# Side-chain swaps in a minibinder against a sugar ABC transporter permease

A histidine stands on one of the target's helices, beside a leucine and a run of acidic side chains. This patch belongs to a sugar ABC transporter permease from Cyanobacteriota, and a 70-residue minibinder starts out with its first helix laid across it.

Target sequence: MTTTTPIRMTIDLTDADLDLDPEAMEELTSHVVEEMIELVDNARLMRESDRPEHGKPGLAGFILGVLQAEVNLQNAKAVLDFLGERFYGKTLKLDFEANGKKYSLEYRDKQQLDEAIEAIEKLSKID

Starting binder: NARIQQLLSERFITKIKIKYLERRIKALAAEGSEEAEEEIKRATVRKEENQRELAEIERQYEEAKAEAAQ

Nothing here is measured in a lab: every structure and every outcome is a computed prediction. Each mutant carries one swap in the binder and is compared with the incumbent, the best design so far, from which it is made.

1. Does the Ile16 to Leu mutant gain or lose affinity for the target? It is predicted to lose affinity, so the starting design stays. Ile16, on the first helix, rests against the target's Glu27, Leu28 and His31. Leucine is the same size but branches farther from the backbone, which may fit less well here, though the mutant has no reliable pose to confirm it.

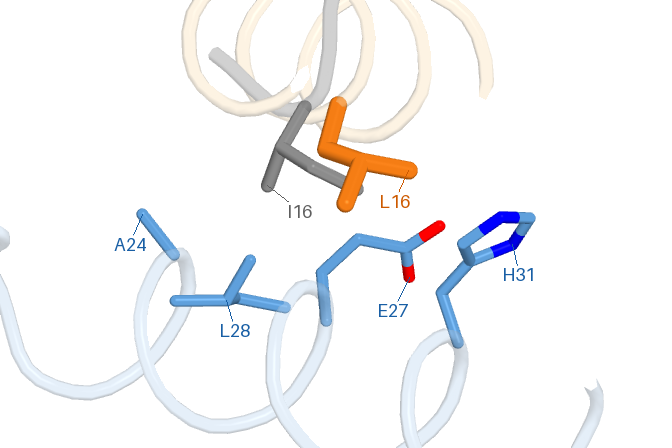
Ile16 to Leu, with the old side chain gray, the new one orange, and target residues Ala24, Glu27, Leu28 and His31 blue. The close-ups each come from a single predicted structure, whose polar contacts are dashed; a bond that most other predictions lack is treated as absent in the text.

2. How does the Phe12 to Gln mutant fare compared with the incumbent? It fares far worse in the prediction and is dropped. The ring of Phe12 lies against the target's Leu28, His31, Arg86 and Phe87. With glutamine the binder cannot be placed with confidence, probably because a polar amide is a poor substitute for that broad hydrophobic surface.

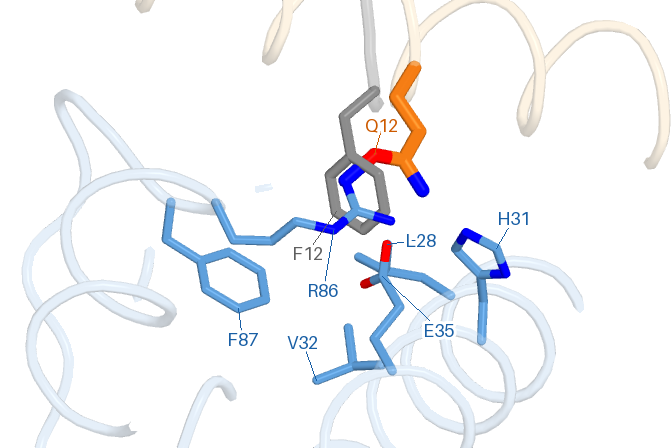
Phe12 to Gln among target residues Leu28, His31, Arg86 and Phe87.

3. Would Arg23 to Met hurt how this binder sticks to the target? No, it is expected to have no real effect, and arginine stays. Arg23, farther along the first helix, forms a salt bridge with the target's Glu27, which methionine only grazes. That charge pair seems to add little, as is common near solvent.

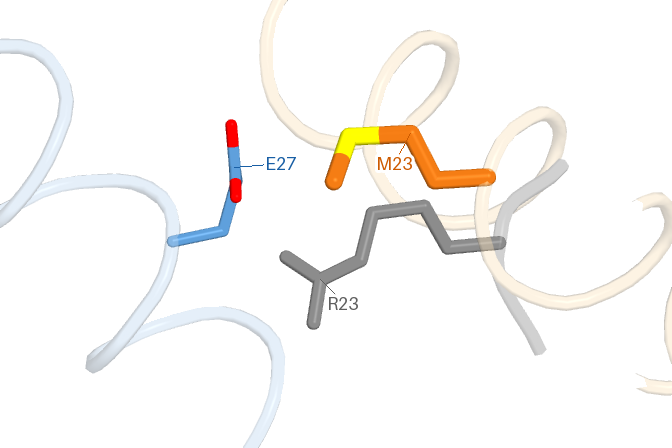
Arg23 to Met beside the target's Glu27.

4. Does Ala2 to Leu raise or lower affinity? Neither; predicted affinity is about the same, and alanine remains. At the start of the first helix, Ala2 hardly reaches the target's Tyr88, while leucine settles against it. The added contact may be too peripheral to matter.

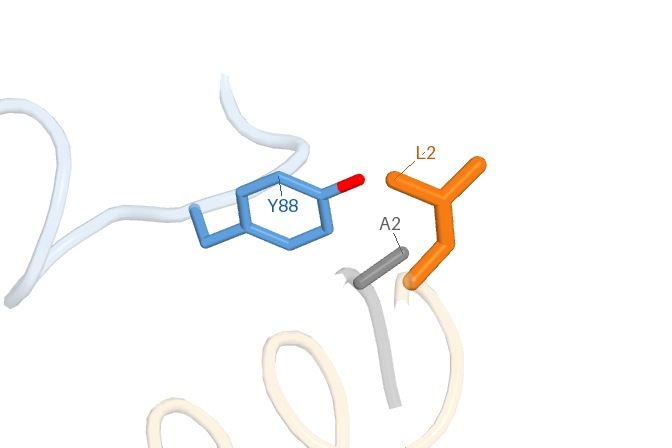
Ala2 to Leu next to the target's Tyr88.

5. How does the Tyr20 to Gln mutant compare with the incumbent? It is predicted to fare better and becomes the new incumbent. Both side chains reach from the first helix to the target's Glu23, Ala24 and Glu27, so the contacts alone do not explain the gain. A slimmer, flexible amide may suit this acidic surface better than a bulky ring.

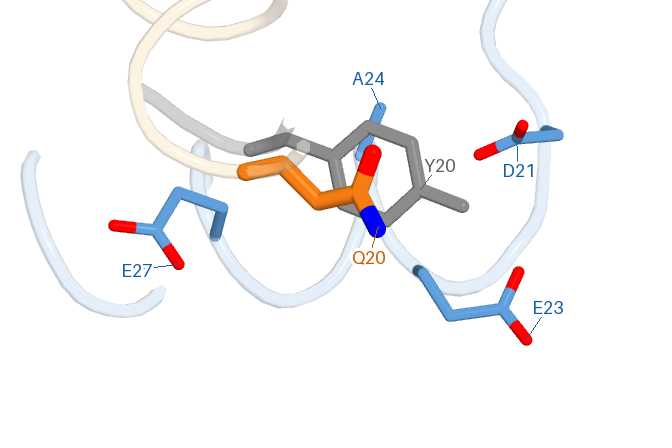
Tyr20 to Gln facing target residues Asp21, Glu23, Ala24 and Glu27.

6. Would Ser9 to Glu hurt binding? Yes, it is predicted to hurt badly, and the swap is discarded. Ser9, on the first helix, hydrogen-bonds to the backbone of the target's Arg86 and touches Tyr88. The mutant yields no trustworthy pose. Glutamate cannot donate a hydrogen bond as serine can, and its charge may be unwelcome near the target's Glu85.

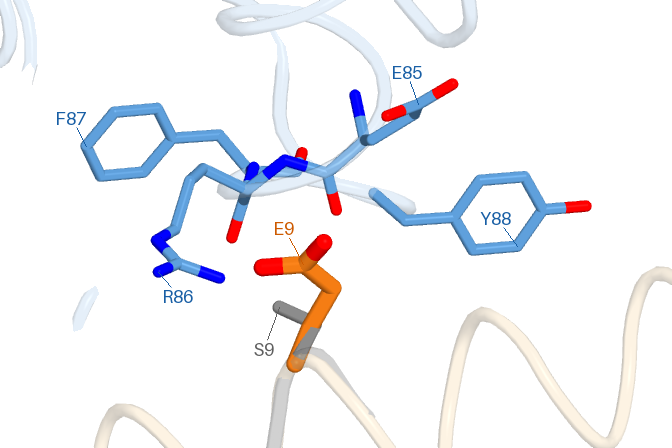
Ser9 to Glu, laid onto the earlier design's pose, with target residues Glu85, Arg86, Phe87 and Tyr88.

7. With Gln20 now in place, does the Ile16 to Leu mutant gain or lose affinity? It gains predicted affinity and takes over as incumbent. The binder shifts, and position 16 keeps the target's Glu27 and Leu28 while trading His31 for Leu20 and Ala24. Binder residues Ala2 and Gln6 now meet the target's Glu85, and Ser9 leans on its Arg86. Meanwhile Gln5, Phe12 and Lys19 lose their packing against the target's Tyr88, Arg86 and Glu27, respectively. The same swap loses ground alongside Tyr20, so its effect depends on position 20, perhaps because glutamine permits the shift.

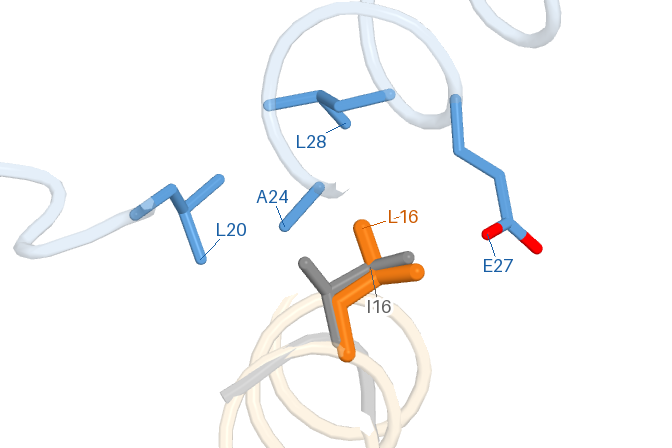
Ile16 to Leu, with the old binder laid onto the new pose, near target residues Leu20, Ala24, Glu27 and Leu28.

8. How does the Phe12 to Met mutant fare? It fares far worse by computation, so phenylalanine stays. The ring covers the target's Leu28 and His31, whereas methionine retains only Leu28. Binder residues Gln6 and Leu16 also leave the target's Glu85 and Ala24, and Arg46 loses its salt bridge to the target's Asp19. Hydrophobicity alone seems insufficient, and the flat ring may help seat the whole binder.

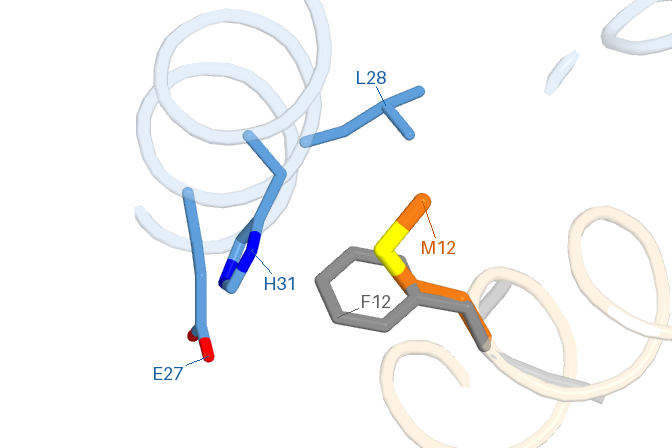
Phe12 to Met against target residues Glu27, Leu28 and His31.

9. Would Ser9 to Met weaken the binder's hold? No, it is predicted to help a great deal, and this mutant becomes the incumbent. Methionine gives up serine's hydrogen bond to the backbone of the target's Arg86 but still lies against that residue. These contacts do not account for so large a gain. A long, uncharged side chain plausibly fills space that serine leaves open and that glutamate's charge does not suit.

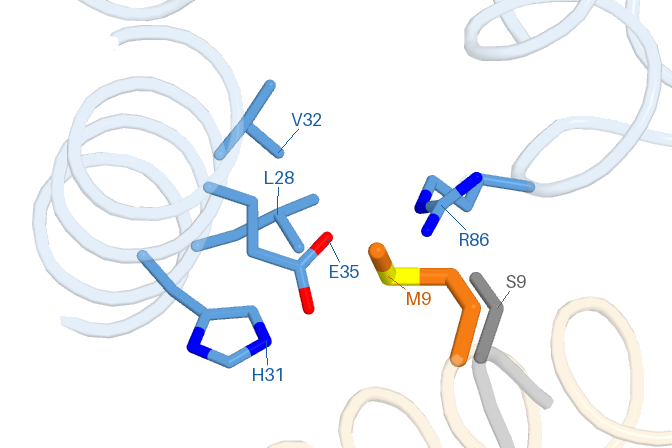
Ser9 to Met among target residues Leu28, His31, Val32, Glu35 and Arg86.

10. Does the Arg11 to Met mutant gain or lose affinity? Neither; computed affinity barely moves, and the incumbent stands. Although position 11 is on the binding helix, neither side chain makes lasting contact with the target, which probably explains the indifference.

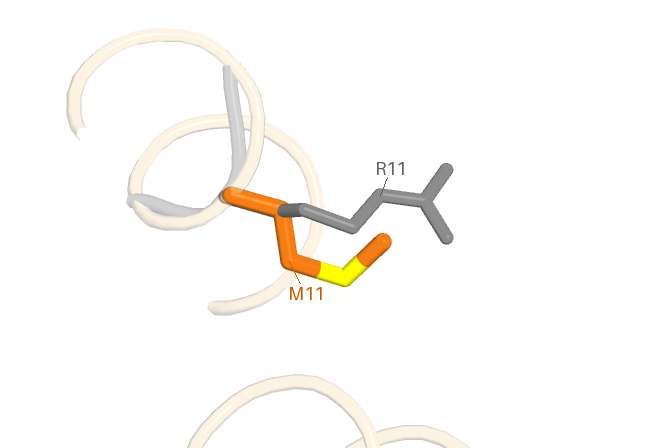
Arg11 to Met, with no target residue close enough to draw.

11. How does Ala2 to Glu measure up to the incumbent? It is predicted to fare about equally and is not kept. Like alanine, glutamate touches the target's Glu85. It adds a salt bridge to the target's Lys110 but puts negative charge beside Glu85, and the two effects may cancel.

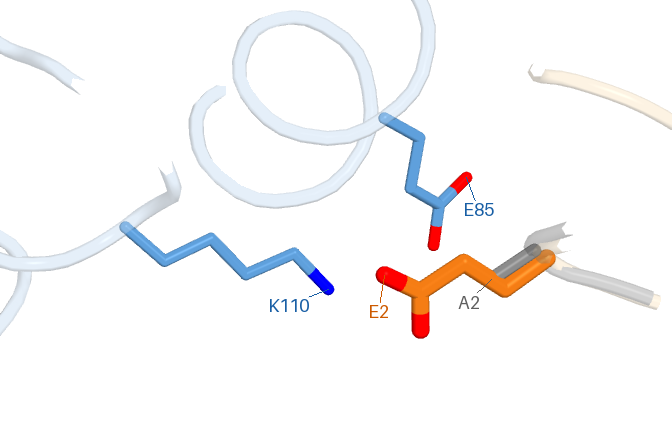
Ala2 to Glu with the target's Glu85 and Lys110.

12. Would Leu16 to Val hurt how the binder sticks? Yes, a large loss is predicted, and leucine stays. Leu16 spans the target's Leu20, Ala24, Glu27 and Leu28, but valine reaches only the last two. The pose shifts: the binder's Ala2 leaves the target's Glu85, and Gln5 trades its hydrogen bond and packing with the target's Arg86 for contact with Tyr88. Met9 and Phe12 pick up the target's Phe87 and Arg86, apparently too little to offset valine's shorter reach.

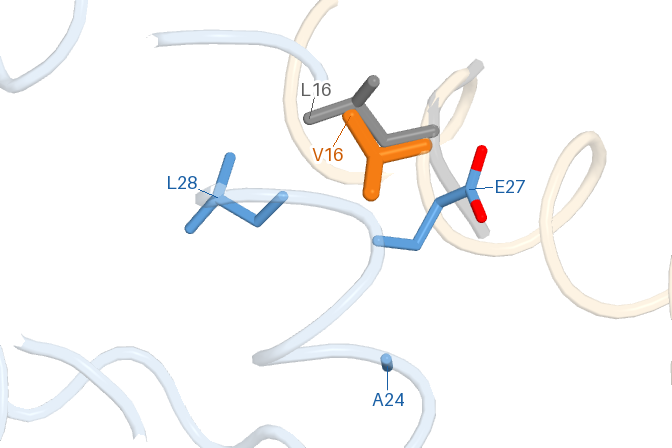
Leu16 to Val, with the old binder laid onto the new pose, near target residues Ala24, Glu27 and Leu28.

13. Does the Gln20 to Arg mutant gain or lose affinity? Predicted affinity falls sharply, so glutamine remains. In the incumbent, Gln20 now sits against a target loop, touching Leu20 and Asp21 and hydrogen-bonding to the backbone of Asp19 and Asp21. Arginine gives no dependable pose. Its charge complements the loop, but its length and shape probably cannot reproduce the amide's fit.

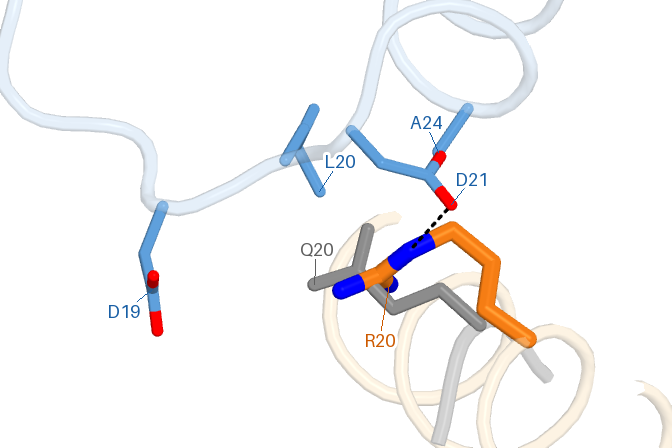
Gln20 to Arg beside target residues Asp19, Leu20, Asp21 and Ala24.

14. How does the Gln6 to Arg mutant fare against the target? The prediction puts it about level with the incumbent, which stays. Early in the first helix, either side chain rests on the target's Tyr88, suggesting that this contact tolerates different long, polar residues.

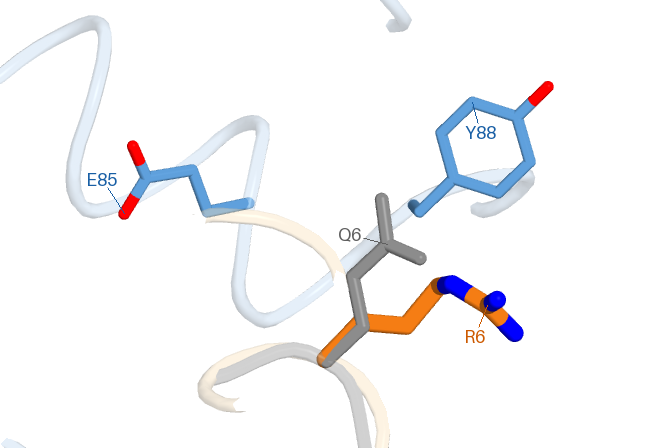
Gln6 to Arg near the target's Glu85 and Tyr88.

15. Would Gln20 to Met hurt binding? Yes, it is expected to hurt, and the swap is set aside. Methionine still touches the target's Leu20 and Asp21, and the binder's Lys17 gains a contact with that leucine. The hydrogen bonds to the loop backbone disappear, however, which is the likely cost.

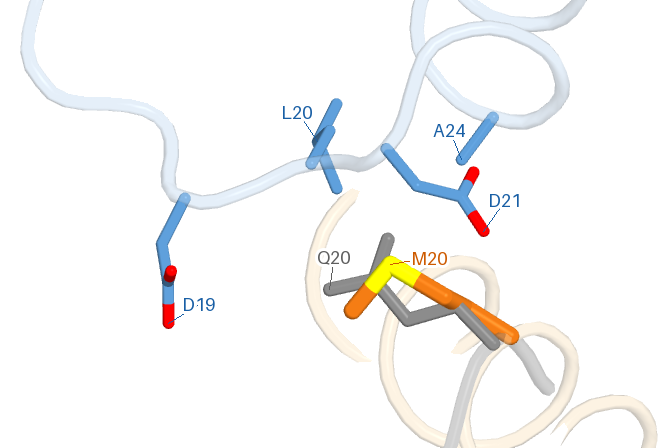
Gln20 to Met facing target residues Asp19, Leu20, Asp21 and Ala24.

16. Does Gln20 to Tyr, restoring the starting residue, raise or lower affinity? It lowers predicted affinity greatly, and the incumbent holds. The mutant has no convincing placement on the target. The ring is probably too bulky for the spot where glutamine bonds to the backbone of the target's Asp19 and Asp21.

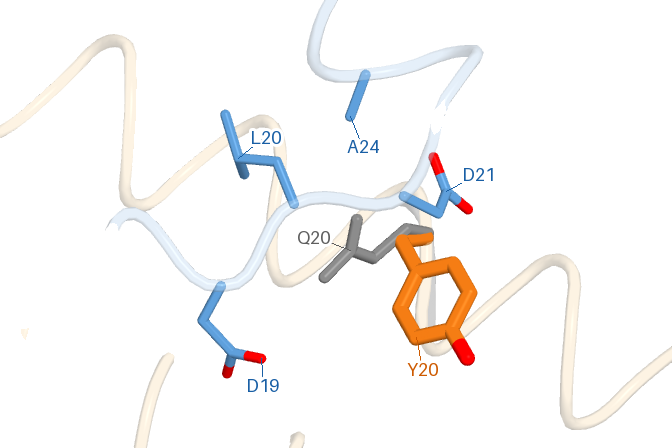
Gln20 to Tyr, laid onto the earlier design's pose, with target residues Asp19, Leu20, Asp21 and Ala24.

17. How does the Gln60 to Glu mutant compare with the incumbent? It is computed to fare about equally and is not carried forward. Position 60 lies on the binder's second helix, and neither residue keeps in touch with the target, so the new charge presumably goes unfelt.

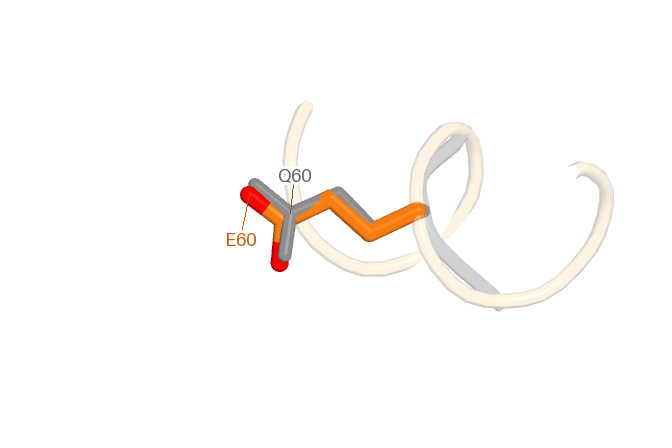
Gln60 to Glu, with no target residue near enough to show.

The best design overall is mutant 9, which combines Tyr20 to Gln, Ile16 to Leu and Ser9 to Met. It is predicted to bind far better than the start, and its interface is modelled with confidence.

Final binder: NARIQQLLMERFITKLKIKQLERRIKALAAEGSEEAEEEIKRATVRKEENQRELAEIERQYEEAKAEAAQ

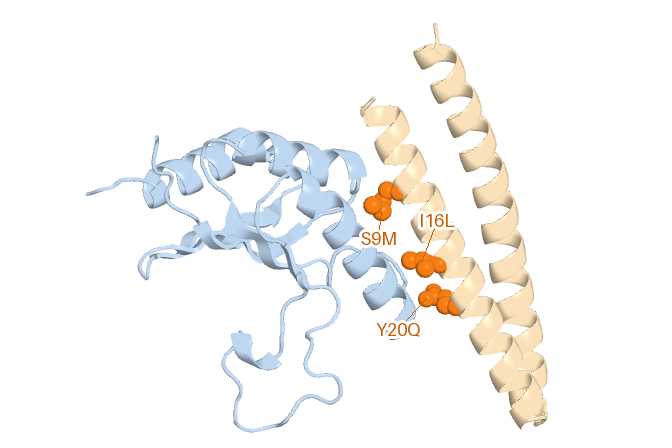
The whole final complex, with the target pale blue, the binder pale orange, and the side chains that differ from the start as orange spheres.

For this target, the predictions favor a helix that carries the interface on positions 9, 12, 16 and 20. Position 9 does best with a long, uncharged methionine against the target's Arg86, and position 12 with a phenylalanine ring over its Leu28 and His31. Position 20 favors glutamine, whose amide can hydrogen-bond to the target backbone at Asp19 and Asp21. With that glutamine present, position 16 favors leucine, which reaches from the target's Leu20 to Leu28.

Around this core, the binder's Lys19, Arg23 and Arg46 form modelled salt bridges with acidic target residues, though no mutant shows that they are needed. The swaps tried at positions 2, 6, 11, 23 and 60 make little difference. The predictions argue against glutamate at 9, glutamine or methionine at 12, the shorter valine at 16, and arginine, tyrosine or, less severely, methionine at 20.